Biochemist: How does a small helical binder cover a surface where greasy and aromatic side chains lie among acids and amides? That is the problem at this site on an RNA polymerase sigma factor from Planococcaceae.

The target: MDTQETVAQWYDDYGEAIFTYILMMVKDYQHAEDLTQETFVKAYRKHDTFLHQSSIKTWLFSIAQNTTKDYLRKKNPLQHYLDLSLNDRDLAPLPHQLMEMNEREVVLIHTLQKLKPSYRQVIVLRKLKEFSTKETAEVLGWSDSKVKSTLQRGLQELKYKLIEGGFRYEAII

The starting 66-residue minibinder: DEDDEDDEDDEDDEDDEEVLVILVIFYYRVRSRLRSGGLSGSTQKHLISKLRNLSRTIQKVLARLR

Modelled complex:
Amino acid sequence: MDTQETVAQWYDDYGEAIFTYILMMVKDYQHAEDLTQETFVKAYRKHDTFLHQSSIKTWLFSIAQNTTKDYLRKKNPLQHYLDLSLNDRDLAPLPHQLMEMNEREVVLIHTLQKLKPSYRQVIVLRKLKEFSTKETAEVLGWSDSKVKSTLQRGLQELKYKLIEGGFRYEAII
Amino acid sequence: DEDDEDDEDDEDDEDDEEVLVILVIFYYRVRSRLRSGGLSGSTQKHLISKLRNLSRTIQKVLARLR
């Protein structure tokens, strides 16, 4: 399979997973679409540098993570330091996937978006996208130890926010 | 004389031609998926939005190449 067909297949296989991850981070549908496109353009440009030392999925998510981080830094450099939400007034509906979710899943997604970025990133990667600790560390540029400790603290905060909102917690494990 | 030594174009033009090709391929992959049917209304709206974004990006790249 040539390079164009290979990257086209990656786009088919991983484009939606990457889009939903980016959307959780930037909370803007159109910007998440732009960043997803940019991720796969970069994957095409960098195809020759992929050394197969990680899975394709992990490598693509690393590109998506870096692309998204660069976008957020340019949009609001001060906000990057302060770890602020991009759209506080906005509980904007997530994409078509929210309309296909039960009520508990919708509450979970909206609550994840209220978490600070590091908690949201690690929970989404580890629990929703089912990356291992090592893969998550690779995507985020963290140590395995930081992934584990941040996940533990992040899950506790998520649990607290769900209970505060009156949601039954048992669905989160 | 037409030699403009502001070397901003060389590598960008090559990249733009390759980027155009891959973006067009992505566009037809999404279009094919949309035409296959059996999609929920929310999935259809999402794919139409992807096509719209891809089309805008393709037009920007075309403008730079022309």

Structural biologist: Every structure and binding effect we discuss is computed, not measured. The binder's first helix lays I22 and F26 on a hydrophobic patch formed by target V7, Y11, F40 and Y44. Its second helix makes polar contacts with target E16, E33 and Q37.

Biochemist: The first step is D15F+S42G+K50M. Binder D15 and S42 graze target R45 and E100, while K50 meets target Y11 and E33 and salt-bridges E16. Does the variant retain, exceed or fall short of the starting affinity?

Structural biologist: It falls far short in the prediction, with no reliable placement. Losing the lysine's charge pair may contribute.

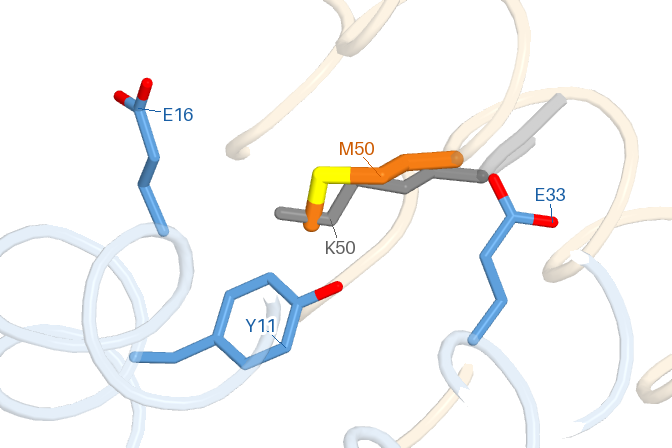
K50M beside target Y11, E16 and E33, with the old side chain gray, the new orange and target residues blue. Here and below, any dashes link polar atoms that lie close in one sampled model; the text counts only contacts that most of the models share.

Biochemist: Binder R29 salt-bridges target E5 and D12, and V21 brushes target Q4. Does D15N+V21I+R29K+S42E make a weaker binder?

Structural biologist: Yes, predicted binding is much weaker. With no dependable pose, contacts cannot say why.

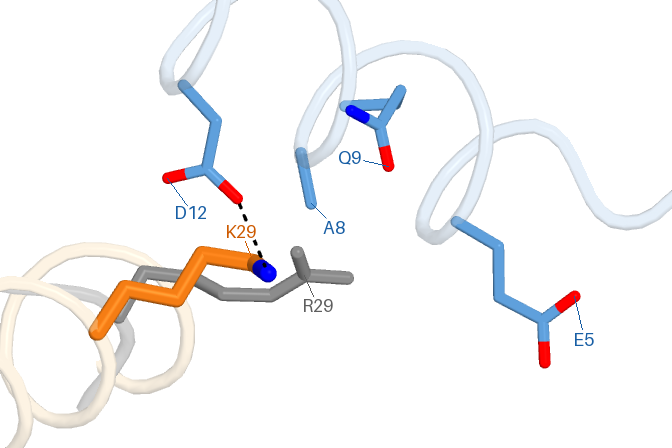
R29K near target E5, A8, Q9 and D12.

Biochemist: If we make F26W+R56E, do we lose affinity? F26 rests against target V7, Y11 and F40; R56 skims target Q30.

Structural biologist: Yes, computed affinity falls steeply and the pose is uncertain. Tryptophan may be too bulky here, though the charge reversal could also matter.

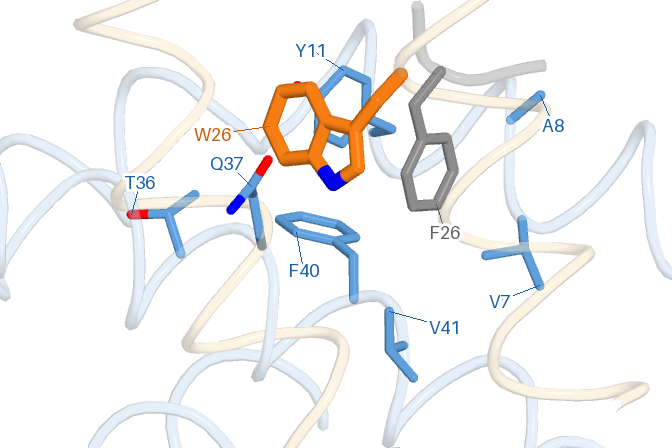
F26W, overlaid on the earlier pose, among target V7, Y11 and F40.

Biochemist: Binder I22 lies against target Q4, V7 and Y44. Tell me what V21N+I22H does to affinity.

Structural biologist: It lowers predicted affinity greatly, leaving no clear pose. Polar replacements probably suit this greasy patch poorly.

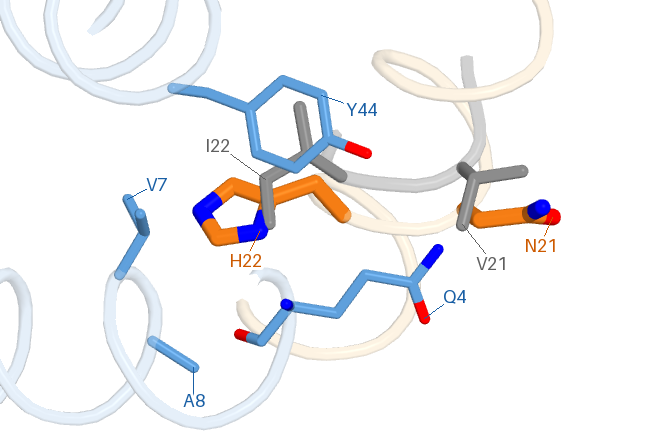
V21N+I22H with target Q4, V7, A8 and Y44.

Biochemist: Next is E18I+I25M+R33F+L54H. E18, I25 and L54 contact target Y44, Q4 and Q37 respectively; R33 has no regular partner. How does binding compare?

Structural biologist: It is predicted to fall far short. Four swaps and an unsettled pose leave the cause open.

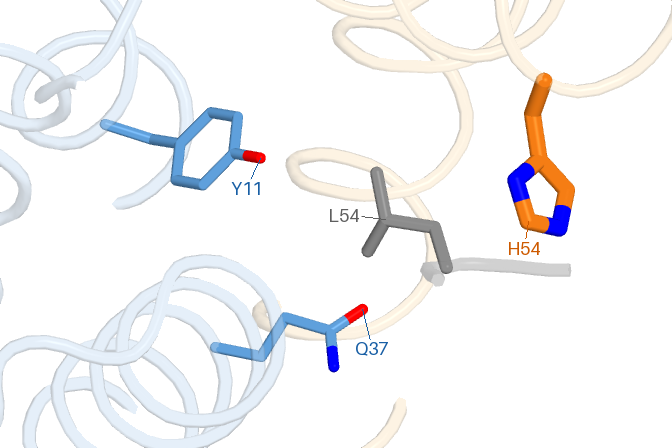
L54H, overlaid on the earlier pose, near target Y11 and Q37.

Biochemist: Does V21N+I25S+V30W weaken binding? The first two positions face target Q4, and V30 leans on target Y11.

Structural biologist: Yes, modelled binding is weaker, with no trustworthy placement. Losing hydrophobic surface or adding tryptophan's bulk could be responsible.

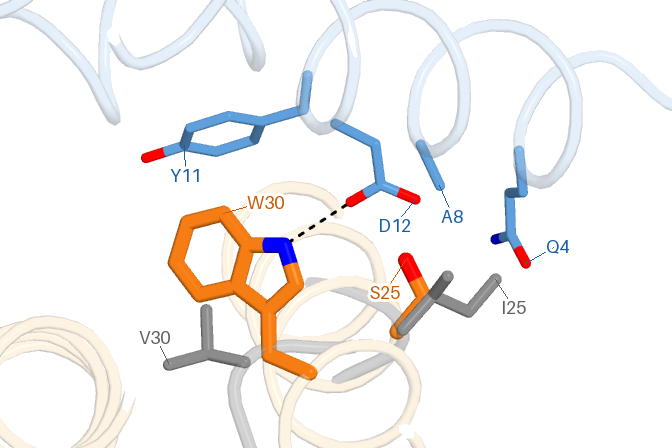
I25S+V30W with target Q4, A8, Y11 and D12.

Biochemist: Binder H46 hydrogen-bonds to target E16 and Y29 and touches F19. Does F26Y+H46Y+R56Y match, beat or trail the working design?

Structural biologist: It trails badly in predicted binding. The pose is unresolved, but tyrosine may not reproduce histidine's hydrogen-bond geometry.

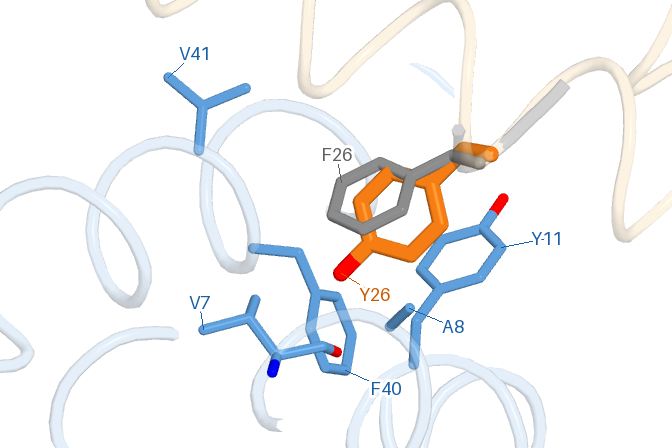
F26Y, overlaid on the earlier pose, among target V7, Y11 and F40.

Biochemist: What does F26W+L54F do? It alters the ring on target Y11 and the leucine against target Q37.

Structural biologist: It sharply lowers expected affinity, and no convincing pose emerges. Both side chains grow, so crowding is plausible.

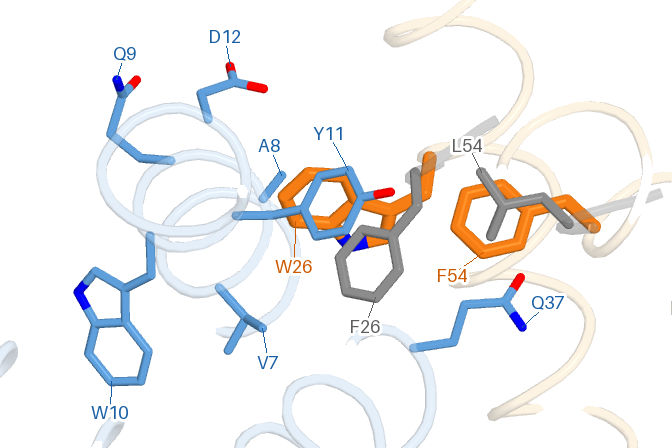
F26W+L54F, overlaid on the earlier pose, near target V7, Y11 and Q37.

Biochemist: D15L+E18T+F26L+R29K changes residues facing target R45, Y44, F40 and D12. Is binding retained?

Structural biologist: No, it falls far short in the model. Without a credible pose, I cannot single out a swap.

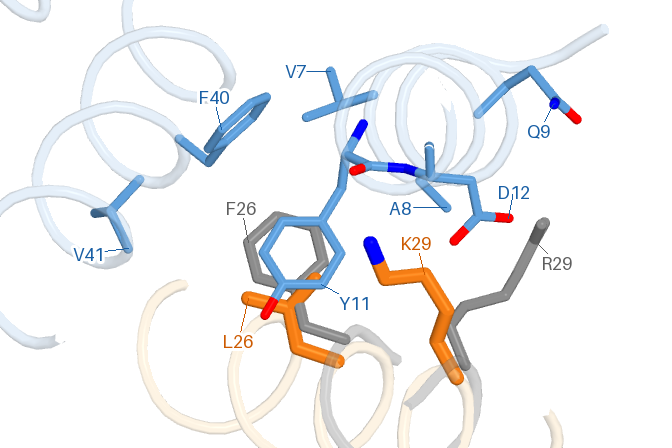
F26L+R29K, overlaid on the earlier pose, with target Y11, D12 and F40.

Biochemist: Does D15T+R33E+L47W give a weaker binder? D15 and L47 only graze target R45 and E16, and R33 lacks a steady partner.

Structural biologist: Yes, much weaker by prediction, with placement unclear. Those sparse contacts do not explain it.

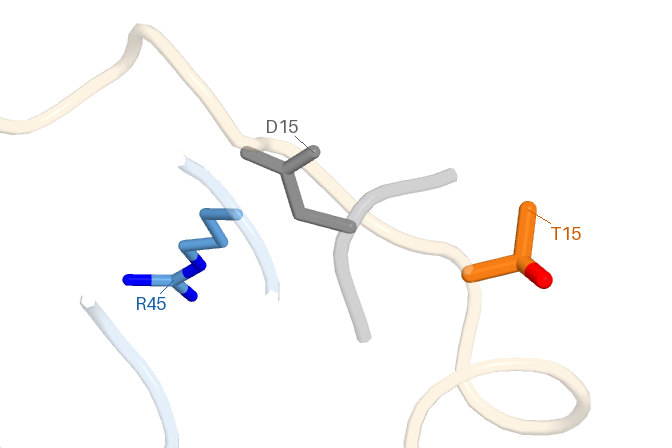
D15T, overlaid on the earlier pose, beside target R45.

Biochemist: With D15Y+I22F+R33Y, which replaces the isoleucine against target V7 and Y44, do we lose affinity?

Structural biologist: Yes, computed affinity drops heavily, without a settled pose. A ring at binder position 22 may fit poorly.

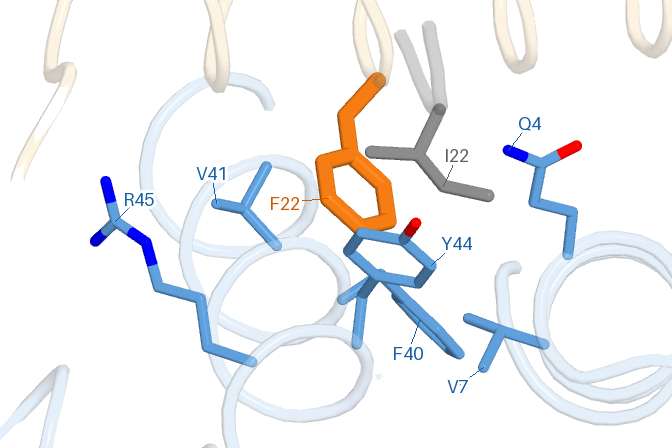
I22F, overlaid on the earlier pose, among target V7, F40, V41 and Y44.

Biochemist: Tell me what F26M+T57S does. F26 sits on target V7, Y11 and F40, and T57 hydrogen-bonds to target Q37.

Structural biologist: It raises predicted affinity, and both swaps enter the working design. M26 lies against target Y11 and Q37, and S57 keeps the hydrogen bond. Binder E18 gains a salt bridge to target R45, though S49 loses its bond to target E33. Flexible methionine may fit better than a rigid ring, but neither swap is tested alone.

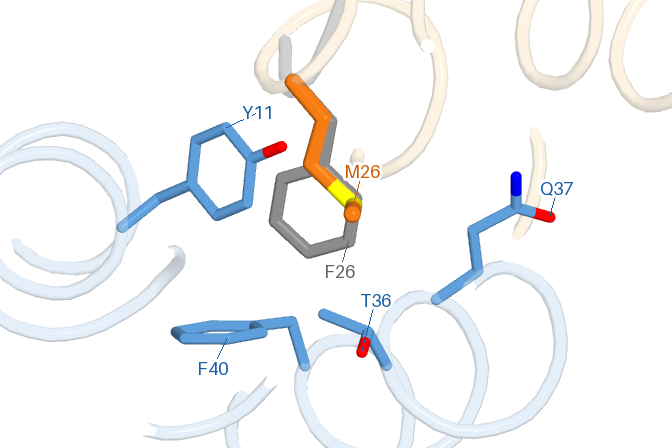
F26M, with the old binder overlaid on the new pose, near target Y11, Q37 and F40.

Biochemist: Now D9A+M26Q+K50H. D9 has no regular contact, M26 meets target Y11 and Q37, and K50 salt-bridges target E16. Does binding hold, rise or fall?

Structural biologist: It is predicted to fall a long way, with no reliable pose. A more polar position 26 or the lost lysine charge could explain that.

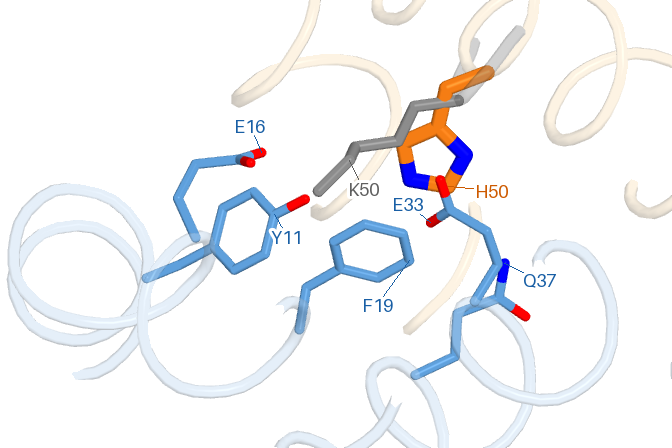
K50H, overlaid on the earlier pose, near target Y11, E16 and E33.

Biochemist: Does D6F+R29K weaken it? D6 is in a loop without steady contacts; R29 touches target A8 and Y11 and salt-bridges D12.

Structural biologist: Yes, modelled binding is weaker. K29 keeps those contacts and F6 finds none. Binder H46 loses target L98 while S42 gains target M99, which offers no clear explanation.

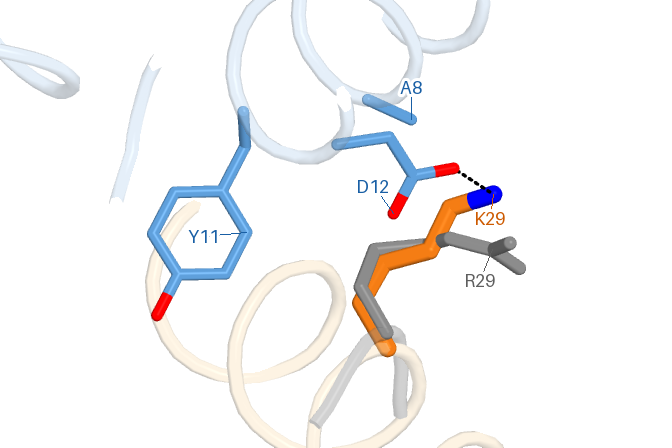
R29K with target A8, Y11 and D12.

Biochemist: If we make E11F+I22L+R29K, do we lose affinity? Binder E11 has no steady partner, I22 contacts target V7, F40, V41 and Y44, and R29 still pairs with target D12.

Structural biologist: No, we gain predicted affinity and carry all three forward. The pose shifts: L22 spans target Q4, V7, A8, V41 and Y44, K29 hydrogen-bonds to target Q9, and F11 grazes target R45. Binder E18 trades its salt bridge for a hydrogen bond to target Y44. Leucine's shape may help reseat the helix; R29K also appears in losing steps, so any benefit from it seems to depend on context.

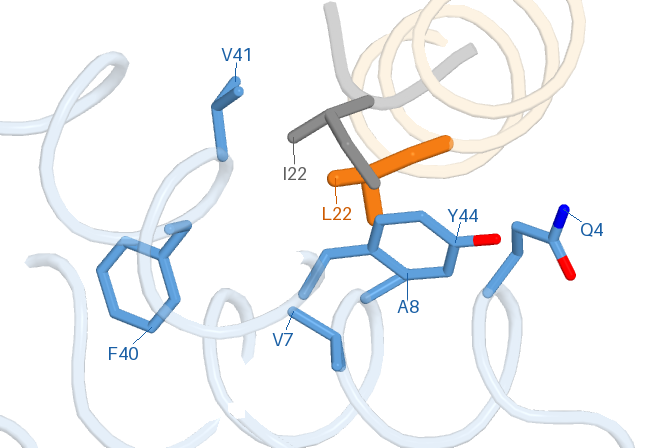
I22L among target Q4, V7, A8, V41 and Y44.

Biochemist: What does L23Y+I25Q+L39H+N53A do? L23 touches target Q37, I25 covers target Q4, E5 and A8, and loop residue L39 has no partner. N53 meets target E33 and hydrogen-bonds to D34.

Structural biologist: It raises computed affinity and becomes the working design. Y23 reaches both target Q37 and V41, and M26 regains target Q37. Q25 and A53 make only glancing contact, and H39 nothing steady. The broader tyrosine may outweigh the losses, though it is not isolated.

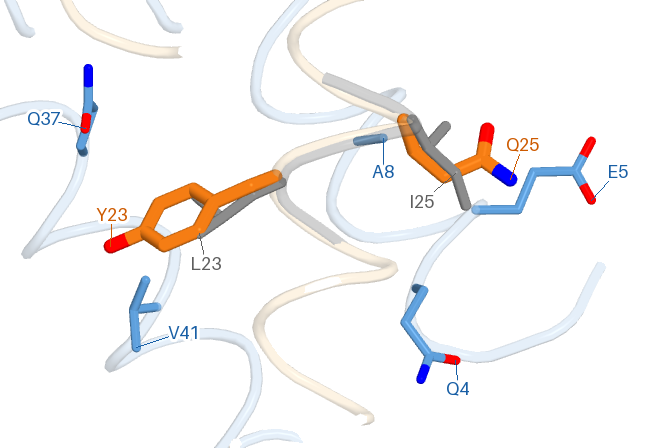
L23Y+I25Q with target Q4, E5, A8, Q37 and V41.

Biochemist: Consider D15E+L22I+K29R+S57T. D15 now salt-bridges target R45, L22 covers the hydrophobic patch, and K29 and S57 bond to target Q9 and Q37. Does it retain, exceed or fall short of the working design's binding?

Structural biologist: It falls far short in the prediction. Those polar links survive and new salt bridges form, including R29 to target D12. But I22 misses target A8 and V41, and M26 loses target A8, Q37 and F40. Extra charge pairs apparently cannot replace that packing.

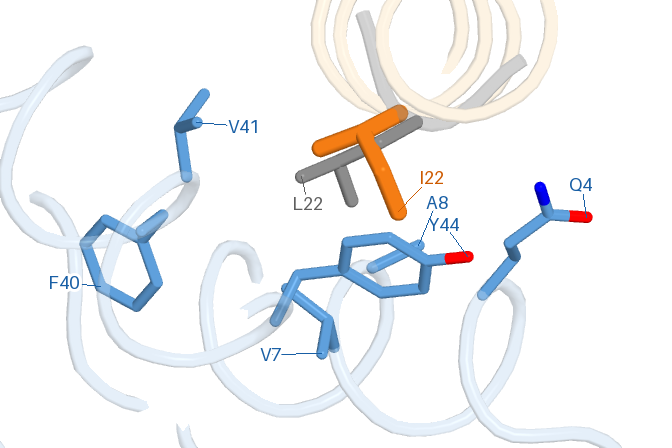
L22I among target Q4, V7, A8, V41 and Y44.

Biochemist: Which design is best overall?

Structural biologist: The one carrying E11F+I22L+L23Y+I25Q+F26M+R29K+L39H+N53A+T57S, predicted to bind far better than the start.

Its sequence: DEDDEDDEDDFDDEDDEEVLVLYVQMYYKVRSRLRSGGHSGSTQKHLISKLRALSRSIQKVLARLR

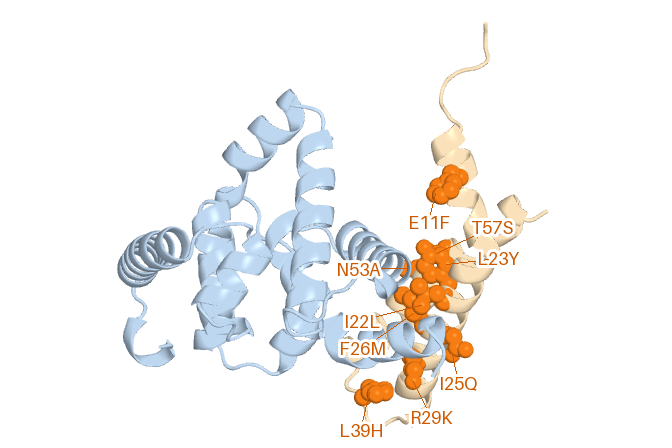
The final complex, with the target pale blue, the binder pale orange and side chains changed from the start as orange spheres.

Biochemist: So what does this target want from a binder?

Structural biologist: The predictions favor a nonaromatic hydrophobic center, with binder L22 against target V7, V41 and Y44, and M26 against target Y11 and F40. Alongside, binder Y23 spreads its ring over target Q37 and V41. Around that center they favor matched polar partners: binder D15 for target R45, K29 for target Q9, H46 and K50 for target E16, and S57 for target Q37.

They argue against rings at binder positions 22, 26 and 54, against replacing H46 or K50, and against trading central packing for salt bridges. Because the swaps all come in groups, each of these preferences remains an inference.